Researcher: A tryptophan juts from a helix of our target, a YdhG-like domain-containing protein from Nocardioides.

The target sequence is MTEVEAYLETLAQADADIIRGYYTRALELVPEAIPARKYGMAALAYRDRGLVAIVVRAHGFSLCPFGSAPIERAAWLLGGLPTSSGAVRFTADRLIPPAAFDQMVLDSREGIDARLTRS

The starting nanobody is EVQLVESGGGLVQPGRSLTLSCAASGFTVDDNIMGWYRQAPGKQRELVAAIYGDGTKYADSVKGRFTISRDNAKNSIYLQMNSLRPEDTALYYCAKLPYISASGSDDTGYAYWGQGTQVTVSS

Numbering runs sequentially along each chain. How do they meet?

Modeller: All structures and binding effects here are computed, with no experimental measurements. That tryptophan, target Trp76, lies against binder Ala50, Tyr52 and Lys57 in CDR2 and Ile100 in CDR3. Binder Ile33, in CDR1, covers target Leu77 and Ala99, while CDR3 also reaches target Arg73, Gln103, Leu106 and Glu110.

Researcher: What does Tyr52Ile/Tyr99Leu/Ala102Tyr do to the binder?

Modeller: Predicted affinity decreases sharply. Binder Tyr52 lay against target Trp76, Leu77, Pro97 and Ala99, hydrogen-bonding to that alanine's backbone. Losing two rings may weaken packing, and a new ring may crowd target Arg73, but no reliable pose emerges and the effects cannot be separated.

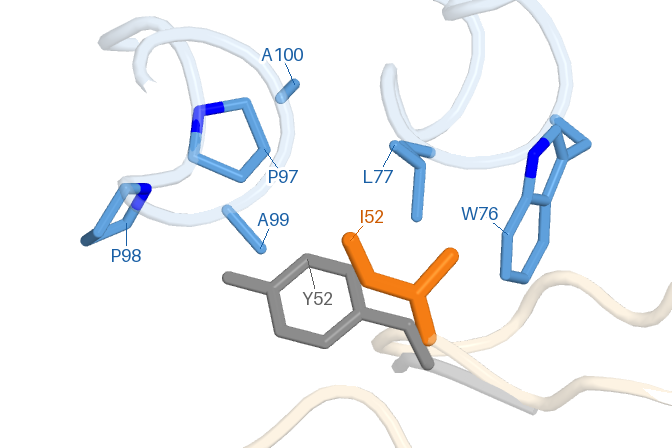
Tyr52Ile on the earlier pose, old side chain gray and new orange, with target Trp76, Leu77, Pro97 and Ala99 in blue. Only one of the repeated predictions is pictured each time, with dashes for its possible hydrogen bonds; the description keeps to bonds found in a majority of the models.

Researcher: And Ser101Asp, in CDR3?

Modeller: By the model, it is far less likely to bind than the start. The serine grazed target Glu110, so aspartate may bring charge repulsion, though its placement is uncertain.

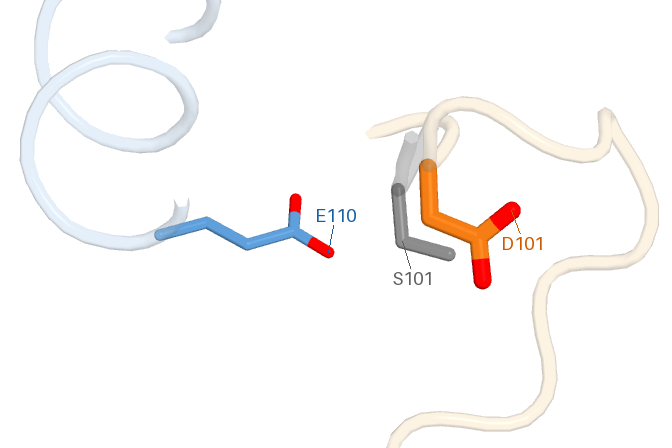
Ser101Asp with target Glu110.

Researcher: What about Ser101Pro?

Modeller: Predicted affinity increases greatly, making this the running best. In place of a glancing contact with target Glu110, the residue has a backbone hydrogen bond to target Arg73. Proline restricts the backbone and may hold the loop in a suitable shape.

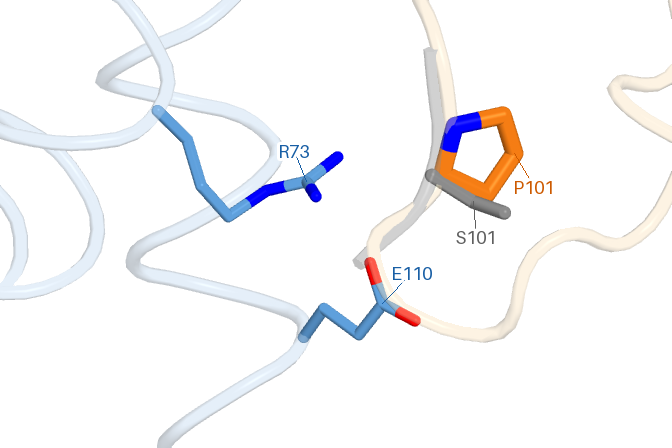
Ser101Pro with target Arg73 and Glu110.

Researcher: With that proline carried forward, how does Tyr99Glu fare?

Modeller: Predicted affinity decreases steeply, with no dependable pose. The tyrosine rested on target Gln103 and Leu106, and a charged carboxylate probably covers that leucine poorly compared with a broad ring.

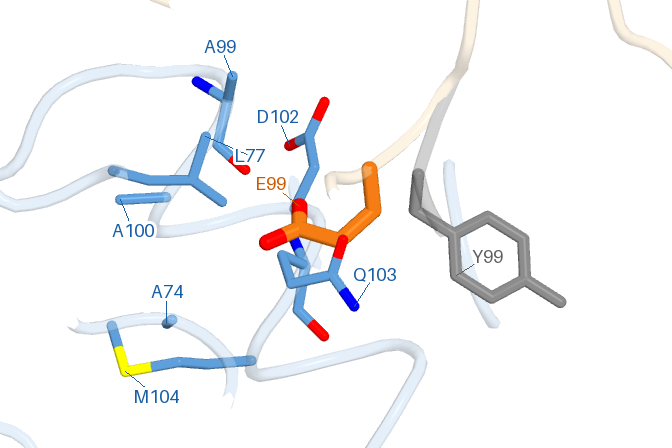
Tyr99Glu on the earlier pose, with target Asp102 and Gln103.

Researcher: And Ile33Tyr, in CDR1?

Modeller: The model makes it much less likely to bind than the running best. Isoleucine fitted against target Leu77 and Ala99. The longer ring may not fit that nonpolar patch, though no trustworthy pose confirms a clash.

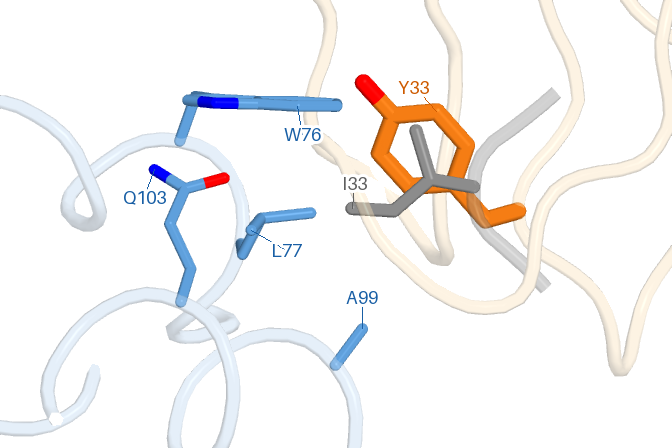
Ile33Tyr with target Trp76, Leu77 and Ala99.

Researcher: What happens with Tyr99Lys?

Modeller: There is a large decrease in predicted affinity, and the pose is unresolved. Both charges fare badly here, which points to lost ring packing against target Gln103 and Leu106.

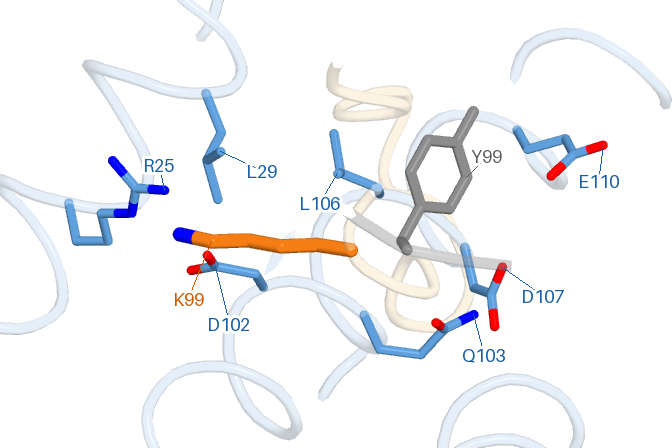
Tyr99Lys on the earlier pose, with target Gln103, Leu106 and Glu110.

Researcher: And Ala50Lys, in CDR2?

Modeller: It is far less likely to bind, by the model. Alanine's methyl group sat against target Trp76, where a long, charged chain probably lacks room. The binder has no convincing placement.

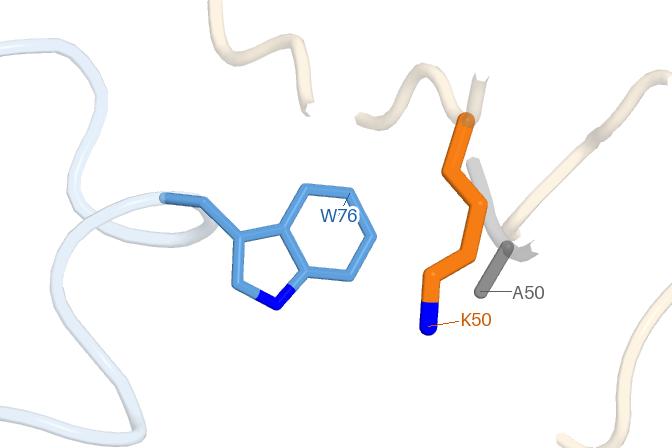
Ala50Lys with target Trp76.

Researcher: How about Lys57Glu?

Modeller: Predicted affinity decreases greatly, leaving the pose in doubt. Lysine lay against target Trp76. Glutamate offers less hydrocarbon, and its negative charge may suit the electron-rich ring less well.

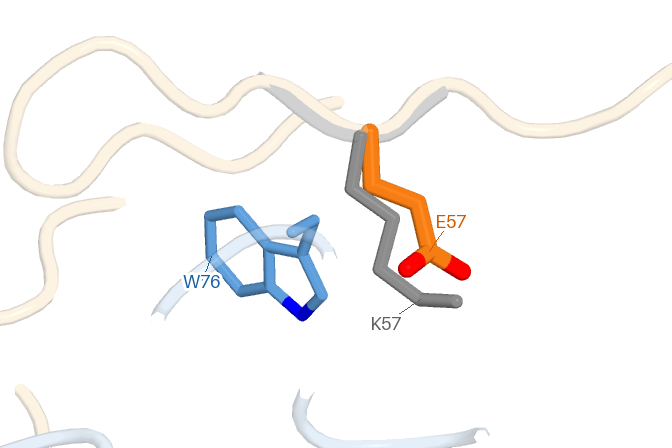
Lys57Glu on the earlier pose, with target Trp76.

Researcher: What of Thr28Ser/Asn32Tyr/Ser105Pro, spanning CDR1 and CDR3?

Modeller: Binding becomes much less likely in the model, which finds no reliable pose. None of the original residues touched the target consistently, so contacts do not explain this.

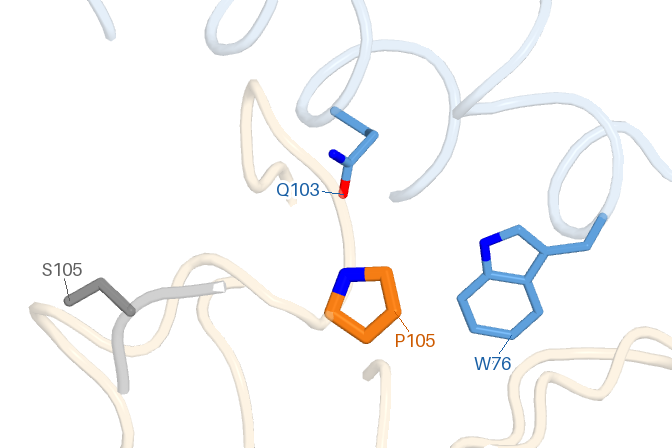
Ser105Pro on the earlier pose, with target Trp76 and Gln103.

Researcher: And Tyr52Asn/Tyr99Ile/Ile100Leu?

Modeller: Predicted affinity decreases sharply, with no settled pose. Both interface tyrosines go, along with an isoleucine that touched target Trp76 and made backbone hydrogen bonds to target Arg73 and Gln103. Lost packing is plausible, but no single mutation can be blamed.

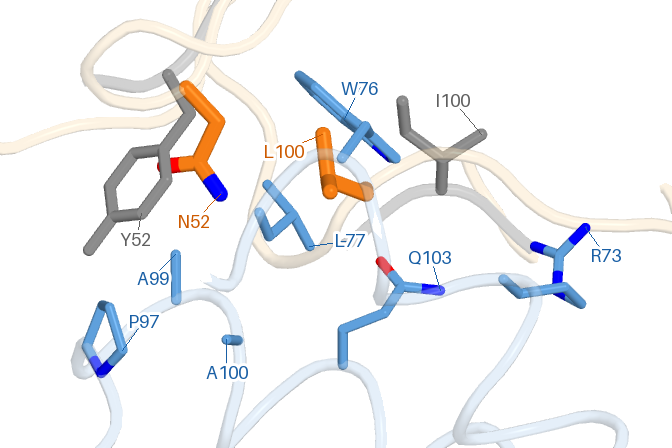
Tyr52Asn/Ile100Leu on the earlier pose, with target Arg73, Trp76 and Gln103.

Researcher: What does Pro98Leu do in CDR3?

Modeller: The design is far more likely to bind, by the model, and becomes the running best. Proline only brushed target Asp102, whereas leucine packs against both Asp102 and Leu106 of the target. Its longer nonpolar reach apparently outweighs losing the bond between binder Pro101 and target Arg73.

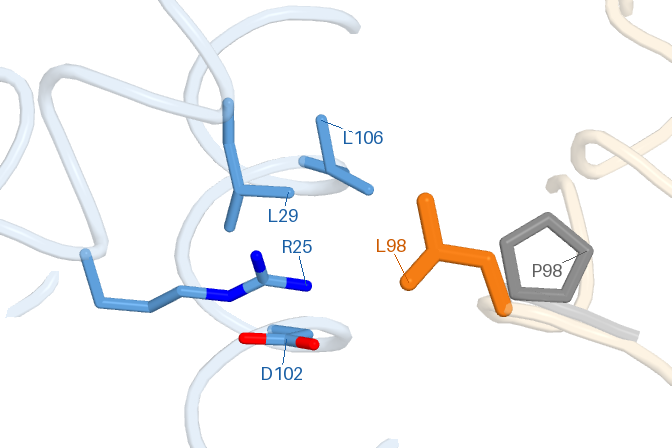
Pro98Leu with target Leu29, Asp102 and Leu106.

Researcher: On top of Pro98Leu/Ser101Pro, what about Tyr99Gly?

Modeller: Predicted affinity decreases by a wide margin. Where tyrosine covered target Gln103 and Leu106, glycine merely skims the glutamine, again suggesting that the ring's packing matters.

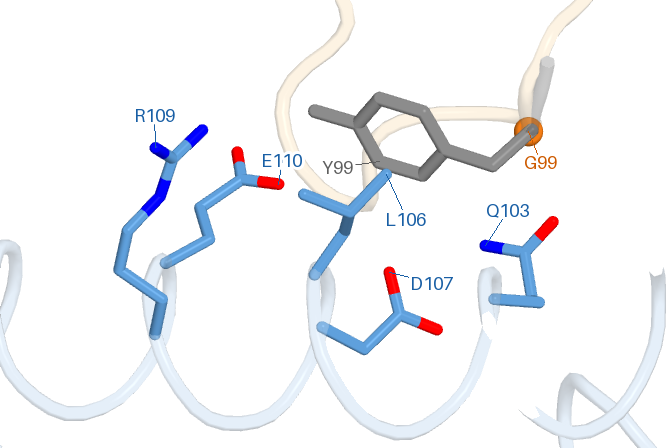
Tyr99Gly with target Gln103 and Leu106.

Researcher: And Thr56Ser/Ala102Gly/Tyr110Ala, across CDR2 and CDR3?

Modeller: By the model, it is much less likely to bind. Binder residue 56 still grazes target Trp76, and Gly102 keeps the backbone bond to target Glu110. Binder residue 110 loses a faint contact with target Arg109, and binder Leu98 stops packing against target Asp102. These modest changes hardly explain the drop, though glycine may loosen the loop.

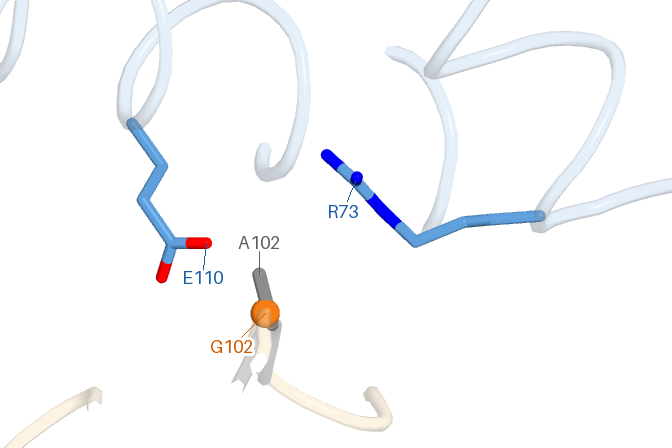
Ala102Gly with target Arg73 and Glu110.

Researcher: How does Lys57Tyr/Tyr99Thr/Ala102Arg compare?

Modeller: Predicted affinity decreases heavily against the running best, and the pose is uncertain. The original residues met target Trp76, Gln103, Leu106 and Glu110. Threonine lacks the ring, and arginine might repel target Arg73, but neither effect is isolated.

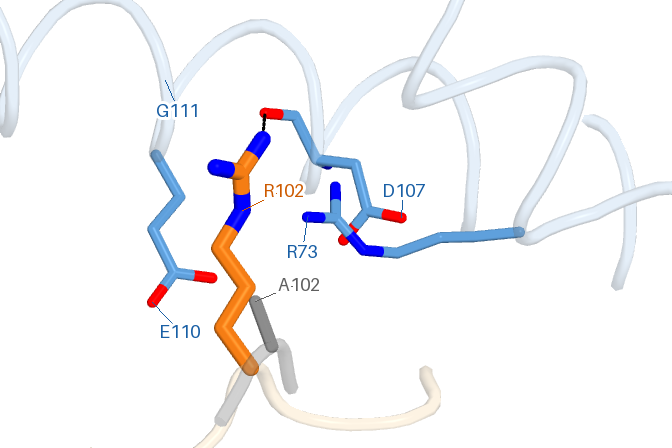
Ala102Arg with target Arg73, Asp107 and Glu110.

Researcher: And Gly55Ala/Ser105Pro/Tyr110Asn?

Modeller: Predicted affinity increases, and all three join the running best. In CDR2, alanine packs against target Trp76, which glycine scarcely reached. Binder residues 105 and 110 give up light contacts with target Glu110 and Arg109, and binder Tyr52 leaves target Pro97. Meanwhile, binder Tyr99 and Ser103 gain hydrogen bonds to target Glu110. Extra packing and a resettled CDR3 may both help, but the credit belongs to the set.

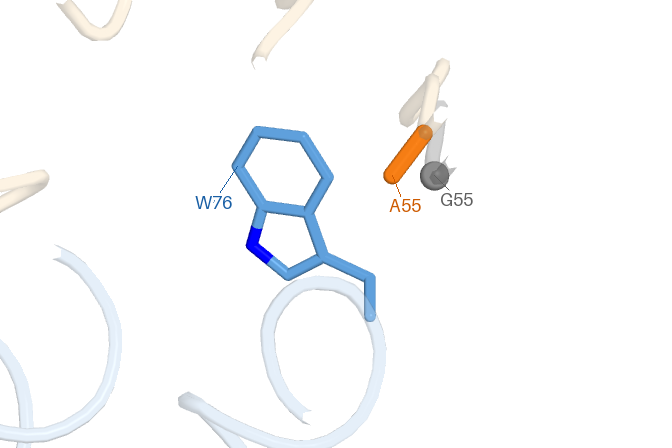
Gly55Ala with target Trp76.

Researcher: What follows from Tyr52Asp/Pro101Gln/Ser103Thr?

Modeller: The model rates it far less likely to bind and cannot place it reliably. Aspartate puts charge where tyrosine covered target Trp76, Leu77 and Ala99. The other mutations may disturb the proline's backbone bond to target Arg73, present again in the running best, and the serine's bonds to target Glu110.

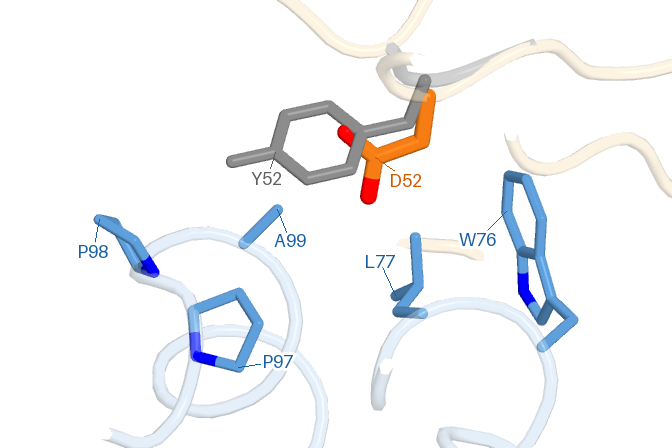
Tyr52Asp on the earlier pose, with target Trp76, Leu77 and Ala99.

Researcher: And Thr56Asp/Ile100Pro/Ala102Gly?

Modeller: Predicted affinity decreases greatly, without a credible pose. The threonine only brushed target Trp76, but binder Ile100 and Ala102 made backbone bonds to target Arg73, Gln103 and Glu110. Proline lacks an amide hydrogen and glycine adds flexibility, so either might disrupt that network.

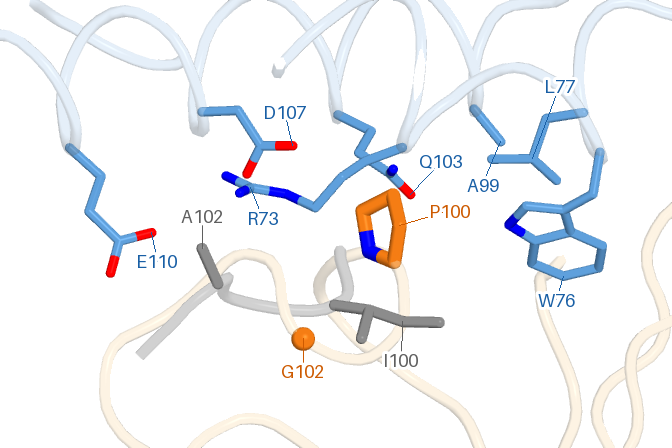
Ile100Pro/Ala102Gly with target Arg73, Trp76, Gln103 and Glu110.

Researcher: Which design is best overall?

Modeller: Gly55Ala/Pro98Leu/Ser101Pro/Ser105Pro/Tyr110Asn, with a confidently modelled interface and predicted affinity far above the start.

Its sequence is EVQLVESGGGLVQPGRSLTLSCAASGFTVDDNIMGWYRQAPGKQRELVAAIYGDATKYADSVKGRFTISRDNAKNSIYLQMNSLRPEDTALYYCAKLLYIPASGPDDTGNAYWGQGTQVTVSS

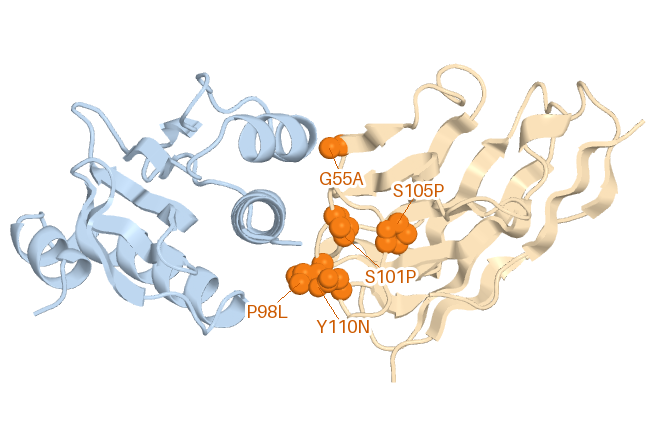
The final complex, target pale blue and binder pale orange, with side chains that differ from the start as orange spheres.

Researcher: What does this target want from a binder?

Modeller: The predictions favor close packing around target Trp76, using the binder's small Ala50 and Ala55, aromatic Tyr52, long Lys57, and branched Ile33 and Ile100. They favor nonpolar binder Leu98 against target Leu29 and Leu106, and the ring of binder Tyr99 over target Gln103 and Leu106. Binder residues 100 to 103, with proline at 101, supply backbone hydrogen bonds to target Arg73, Gln103 and Glu110, while the hydroxyls of binder Tyr99 and Ser103 also engage that glutamate.

In the binder, the predictions argue against lysine at 50, tyrosine at 33, acids at 57 or 101, and charge or glycine at 99. Replacing Tyr52, Ile100 or Ala102 also looks unfavorable, though that evidence comes only from combined mutations.